# Minibinder mutations against a Nyssorhynchus Methyltransf_FA domain-containing protein

Target sequence: MSRENDGHAITTVGAAISGCKQNYRLADYNGQLDYVSTNTLHNVIQSGRSRVFKIGIVGTNDGIFRYGETRYPYGRDVIEIVISGWANTQSAGRRQHRTLRNEYSNLQLTAVPTQGLLSPFYPIIILLEVSTTGLVRITKAGDKEPFLEFIDERRIPANYIGFTKHNDNDVIYFYDCPL

Starting binder: MNKEIVKRNAKGMKKYLRRKFGIKDEDDVEVLDAAEDEDGFWVLADIIINGELLEVFVFITFEDLKQ

Co-folded model of the target and the binder:
Amino acid sequence: MSRENDGHAITTVGAAISGCKQNYRLADYNGQLDYVSTNTLHNVIQSGRSRVFKIGIVGTNDGIFRYGETRYPYGRDVIEIVISGWANTQSAGRRQHRTLRNEYSNLQLTAVPTQGLLSPFYPIIILLEVSTTGLVRITKAGDKEPFLEFIDERRIPANYIGFTKHNDNDVIYFYDCPL
Amino acid sequence: MNKEIVKRNAKGMKKYLRRKFGIKDEDDVEVLDAAEDEDGFWVLADIIINGELLEVFVFITFEDLKQ
């Protein structure tokens, strides 16, 4: 019966995050993020020269995470991904250098419109692909093509990933999601 | 953030930022905003290094502004 499909989306969304880890403590945007090692994750796919990570995001805007080579990348470059920041209208890839004193430099590598991509009512699932060539691609699960793509000329590896929040907005991240 | 702080201190802030980042062309630094904290200012600026536009957020002490 096609009428039970009205509840199917809720069940499908719940199934989409089944088995994910969830980050329960988020540092503020300019705080020191709690980076987790990607080498300890169970659900990372190696695809050619790329590693692929499945991440779920629930929130009104500002799905923000960073990745880098070391666990404490203060004094080192990181890549920051902004999923539908600017009040849920634009996504960006950036290279940043941040210090323990909360100073930073930020180079925006690309930005694309993503009007209304995030939702506070259900997770939006993305696939993050990071290549050793420096190519970074982010695709909404189920889509064939990335909505965000850029080259990181520094080829920063995704050895550690940290999630953050901007101001007091409520955002929830699901990571290490089964593929 | 406070535009009056920028108006009063922009020359010193730009001088500091040019020195800190090795920037020779003063048009390659634009101070965007600032806020006072104990012993200095938090300063938001755009700079150009090697043809790349970076947004920077740095703390500049009152002592550093005297230089």

All structures here are models, so every effect on binding is a prediction rather than a measurement.

## V56E/F57L

In the binder's third strand, Val56 rests against target Ser105, while Phe57 lies against target Tyr104 and pairs with its backbone. Upon V56E/F57L, the complex is predicted to form far less readily. The model finds no reliable placement for this candidate. Losing the aromatic ring or charging a nonpolar contact could each unsettle the strand pairing.

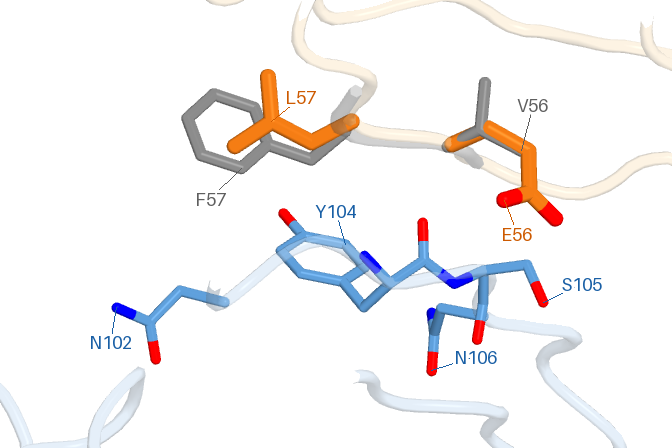
F57L and V56E overlaid on the parent's pose near target Tyr104 and Ser105, with old side chains gray, new ones orange and target residues blue. Each close-up shows one of several predicted models, with close polar atoms joined by dashes; the text counts only contacts that most of the models share.

## E52Q/E55R

Binder Glu52 touches target Leu107. Binder Glu55 lies against and hydrogen-bonds to target Tyr104, and pairs backbones with Asn106. Predicted affinity after E52Q/E55R stands far below the parent's. No dependable complex emerges. The charge reversal at 55 is the more drastic change and the likelier cause, though it is not tested alone.

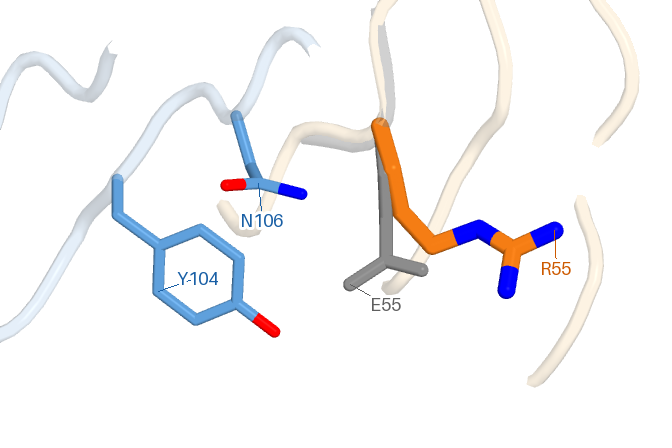
E55R overlaid on the parent's pose, with target Tyr104 and Asn106.

## L54D/E55K/V56E

These consecutive binder residues follow the target strand: Leu54 meets Leu107, Glu55 meets Tyr104 and Asn106, and Val56 meets Ser105. Under L54D/E55K/V56E, computed affinity moves sharply downward, and the binding position becomes uncertain. Acids probably make poor substitutes for the two nonpolar side chains, since they are costly to strip of water, and lysine reverses the charge between them.

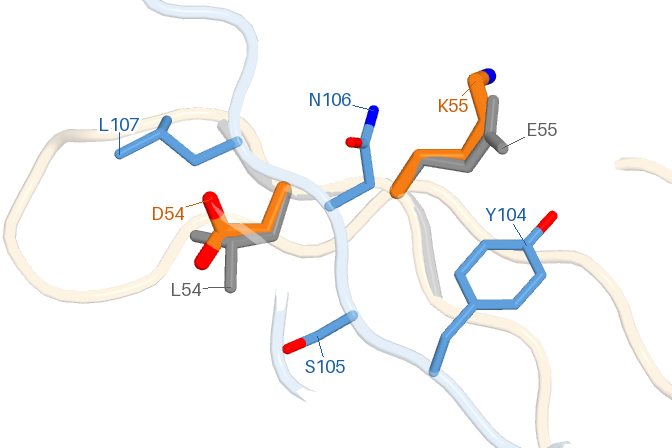
E55K and L54D overlaid on the parent's pose, with target Tyr104 through Leu107.

## D33L/L54H/E55P/V58E

Asp33, in the binder's first strand, has no lasting target contact. Leu54 and Glu55 engage target Leu107, Tyr104 and Asn106, and Val58 grazes Glu103. With D33L/L54H/E55P/V58E, the binder's modeled hold loosens greatly, leaving no trustworthy pose. Proline lacks the amide hydrogen used in strand pairing, which may be enough to explain this, but any of the other mutations could contribute.

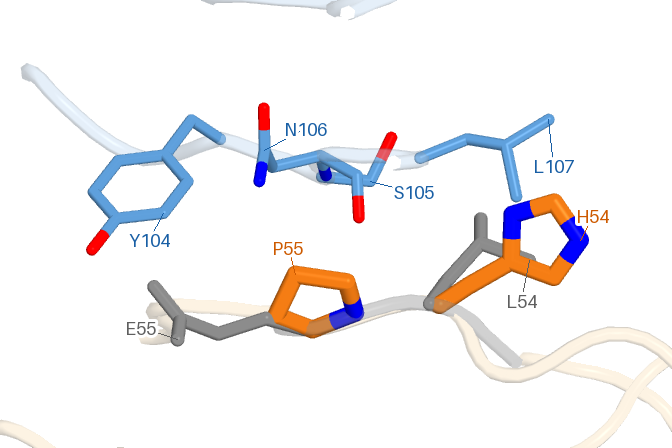
E55P and L54H overlaid on the parent's pose, with target Tyr104 through Leu107.

## E36Q/F57Y

Binder Glu36, in the first strand, makes no regular target contact, whereas Phe57 sits against target Tyr104. The E36Q/F57Y variant's predicted affinity increases, and it becomes the parent. Tyr57 keeps the ring contact and backbone pairing with Tyr104 and also reaches Asn30 in a target loop. A polar-tipped ring plausibly suits that neighbor. Gln36 stays off the interface, though its share of the gain is unknown.

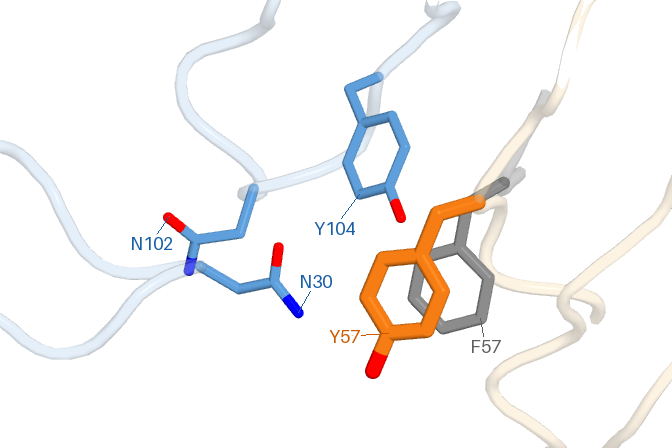
F57Y with target Asn30, Asn102 and Tyr104.

## R19K

Arg19, in the binder's first helix, has no consistent partner on the target. R19K appears inconsequential for predicted binding, and the parent is kept. Lys19 finds no partner either, as might be expected of a charge-preserving swap outside the interface.

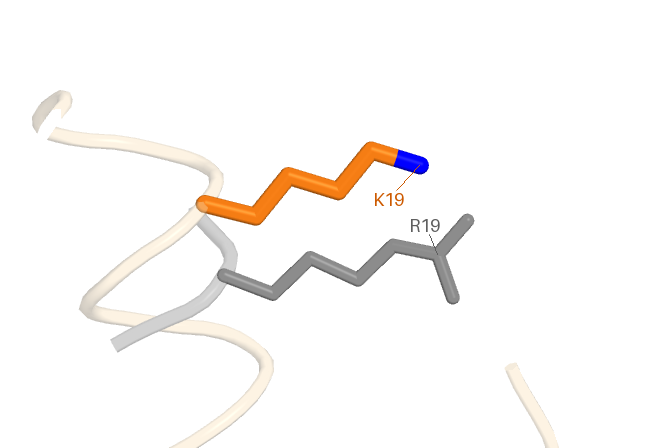
R19K, with no target residue near enough to draw.

## A35S

Ala35 lies in the binder's first strand, without a persistent target contact. Upon A35S, the complex is predicted to form more readily, so this candidate becomes the parent. Ser35 makes no persistent contact either, and its contacts therefore do not explain the gain.

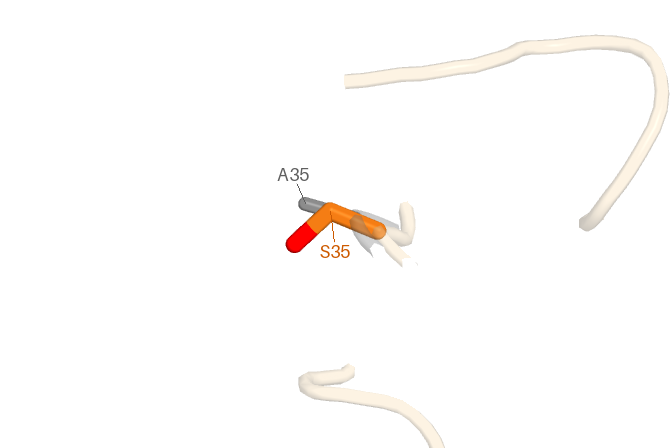
A35S, with no target residue in drawing range.

## L54M/E55L/F59Y

Binder Leu54 touches target Leu107, and the backbone of Phe59 hydrogen-bonds to Glu103. In this parent, Glu55 forms a salt bridge with target Arg94 besides engaging Tyr104 and Asn106. Modeled affinity after L54M/E55L/F59Y stands far below the parent's, with no convincing docked arrangement. Leucine can supply neither the salt bridge nor a side-chain hydrogen bond, which makes position 55 a suspect, although the other two mutations are not cleared.

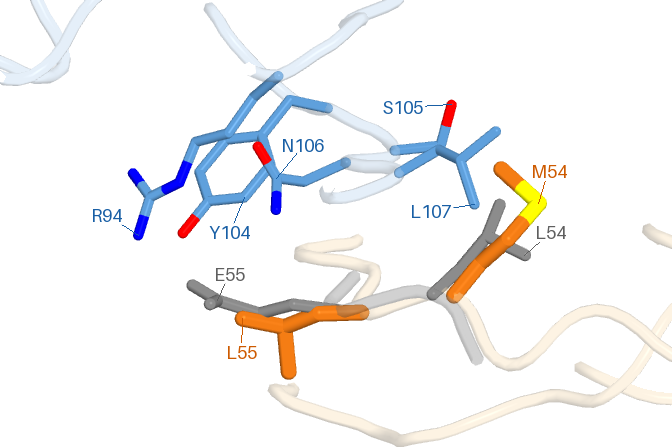
E55L and L54M with target Arg94 and Tyr104 through Leu107.

## L44D/E52D/L53I/F59M

Leu44, in the binder's second strand, brushes target Tyr104, and Leu53 brushes Asn106, Leu107 and Gln108. Glu52 rests on Leu107, and Phe59 bonds to Glu103 through its backbone. Under L44D/E52D/L53I/F59M, predicted affinity moves downward.

Met59 keeps the backbone bond, Asp44 still brushes Tyr104, and Leu54 gains contact with target Ser105. However, the shorter Asp52 only skims Leu107, and Ile53 loses Gln108. These thinner contacts, or the new charge beside Tyr104, may account for the decline.

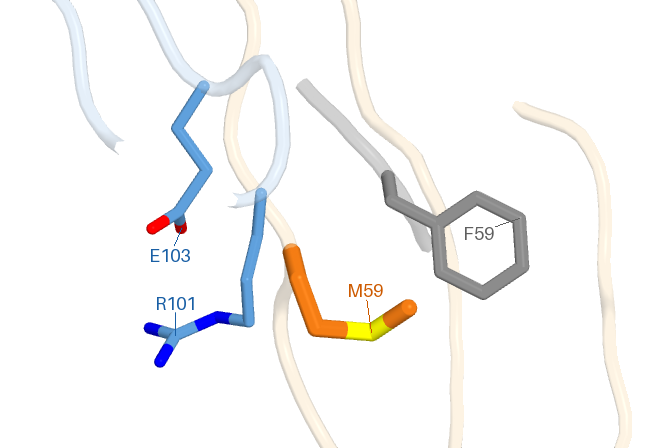
F59M with target Arg101 and Glu103.

## L44F/E52D/E55D/Y57E

Binder Leu44, Glu55 and Tyr57 all border target Tyr104. Glu55 also engages Arg94 and Asn106, Tyr57 reaches Asn30, and Glu52 meets Leu107. With L44F/E52D/E55D/Y57E, the computed hold on the target loosens greatly, and the binder has no well-defined position. Asp55 keeps the charge with less reach, while Glu57 gives up the ring, so the fit around Tyr104 probably suffers.

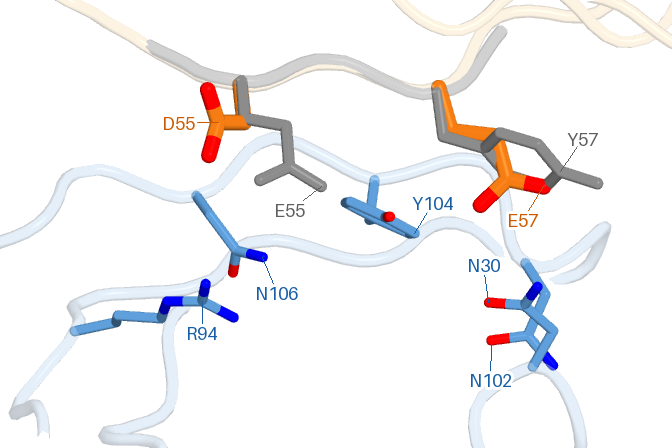
Y57E and E55D overlaid on the parent's pose, with target Asn30, Arg94, Tyr104 and Asn106.

## W42Y/L44F

In the binder's second strand, Trp42 leans on target Glu103 and Leu44 lightly touches Tyr104. The W42Y/L44F variant's predicted affinity decreases. Tyr42 trades the Glu103 contact for a hydrogen bond to the backbone of target Arg101, and binder Phe59 now lies against Glu103. Phe44 gets no more contact with Tyr104 from its extra bulk. These changes do not clearly explain the loss.

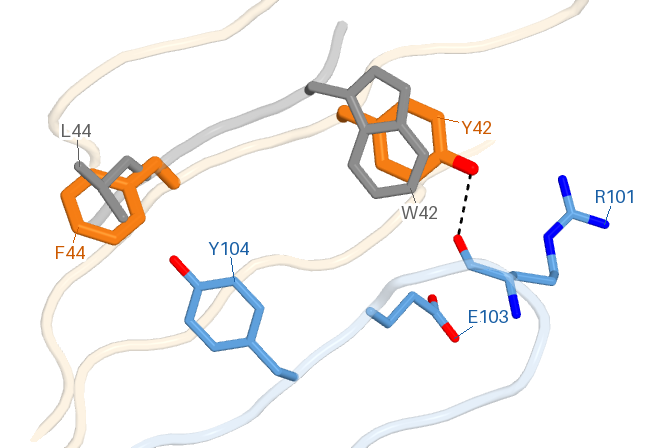
W42Y and L44F with target Arg101, Glu103 and Tyr104.

## W42R

The parent's Trp42 lays its ring against target Glu103. W42R appears to make little difference to predicted binding, and the parent stays. Arg42 instead hydrogen-bonds to the backbone of target Arg101 and Asn102. Its long, donor-rich side chain suits backbone carbonyls, and these bonds seem to offset the lost ring contact.

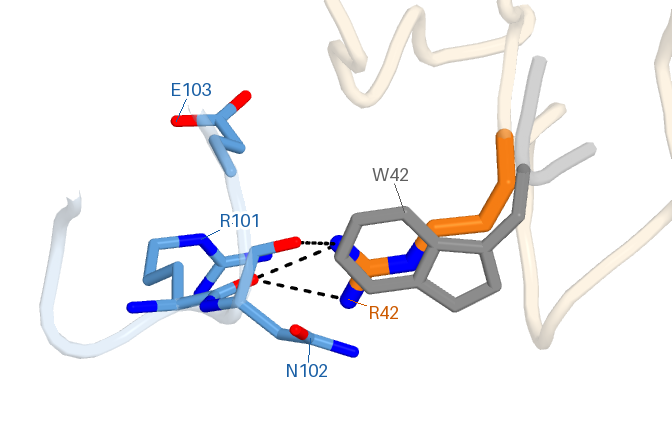
W42R with target Arg101, Asn102 and Glu103.

## L53Q/Y57D/V58K

Binder Leu53 skims target Asn106 through Gln108, Tyr57 lies against Asn30 and Tyr104, and Val58 grazes Glu103. Upon L53Q/Y57D/V58K, the complex is predicted to form far less readily, and no credible binding mode remains. As with leucine and glutamate at 57, the loss of the ring is a likely contributor, though again it comes with other mutations.

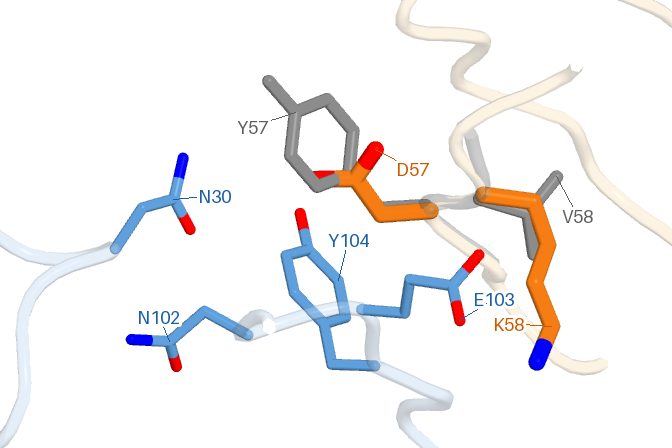
Y57D and V58K overlaid on the parent's pose, with target Asn30, Glu103 and Tyr104.

## W42R/N50D/V58N/F59L

Binder Trp42, Val58 and Phe59 gather around target Glu103, through ring contact, a light touch and a backbone hydrogen bond respectively. Asn50 sits in a binder loop with no stable target contact. Predicted affinity after W42R/N50D/V58N/F59L stands above the parent's, and all four mutations carry forward.

Arg42 again bonds to the backbone of Arg101 and Asn102. Leu59 keeps its backbone bond and also nestles against Glu103, Asn58 grazes Glu103 and Tyr104, and Asp50 stays clear. Lys20, in the binder's first helix, gains a salt bridge with Glu103. Since W42R alone is neutral, the gain probably needs one or more of the other mutations, perhaps through a better fit around Glu103.

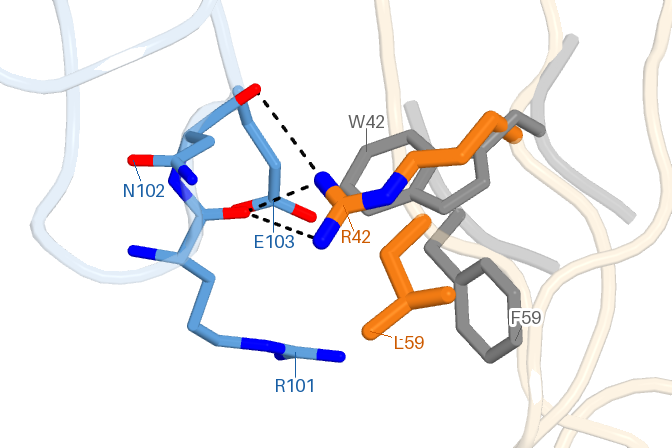
W42R and F59L with target Arg101, Asn102 and Glu103.

## M13F/E52I/F62Y

Met13 and Phe62, in the binder's first and second helices, lack sustained target contacts, while Glu52 rests against target Leu107. Under M13F/E52I/F62Y, modeled affinity moves upward, and this candidate becomes the parent. Phe13 and Tyr62 remain off the interface, Ile52 only skims Leu107, and Glu55 regains its hydrogen bond to Tyr104. Isoleucine favors strands and might steady the paired segment, but no mutation can be singled out.

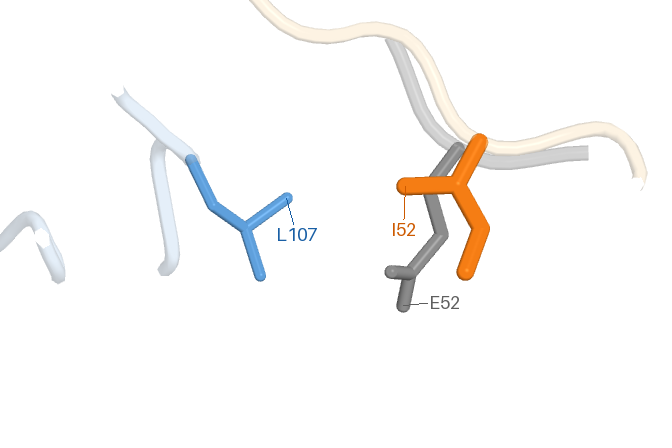
E52I with target Leu107.

## Resulting design

The best design overall combines M13F/A35S/E36Q/W42R/N50D/E52I/F57Y/V58N/F59L/F62Y. It is predicted to bind far better than the starting binder, with a confidently modeled interface.

Final binder: MNKEIVKRNAKGFKKYLRRKFGIKDEDDVEVLDASQDEDGFRVLADIIIDGILLEVYNLITYEDLKQ

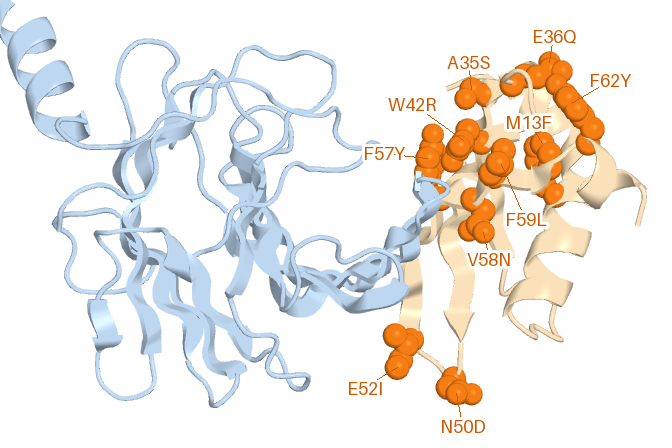
The whole final complex, with the target pale blue, the binder pale orange and side chains that differ from the start as orange spheres.

## What the target wants

The predictions favor a binder strand, positions 54 to 59, paired with the target strand running from Asn102 to Leu107. Nonpolar Leu54 and Val56 cover target Leu107 and Ser105. Glutamate at 55 hydrogen-bonds to Tyr104 and pairs backbones with Asn106. An aromatic ring at 57 lies against Tyr104, and tyrosine there also reaches Asn30.

Around target Glu103, the favored arrangement has a salt bridge from Lys20, a hydrogen bond from Asn58 and close contact from Leu59, whose backbone bonds to Arg101 and Glu103. At 42, arginine bonding to the target backbone serves about as well as tryptophan.

The models argue against replacing Glu55, removing the ring at 57, or putting charges at 54, 56 or 58. Every candidate with such a change loses its predicted pose, but each carries several mutations, so these warnings apply more firmly to the strand than to any one position.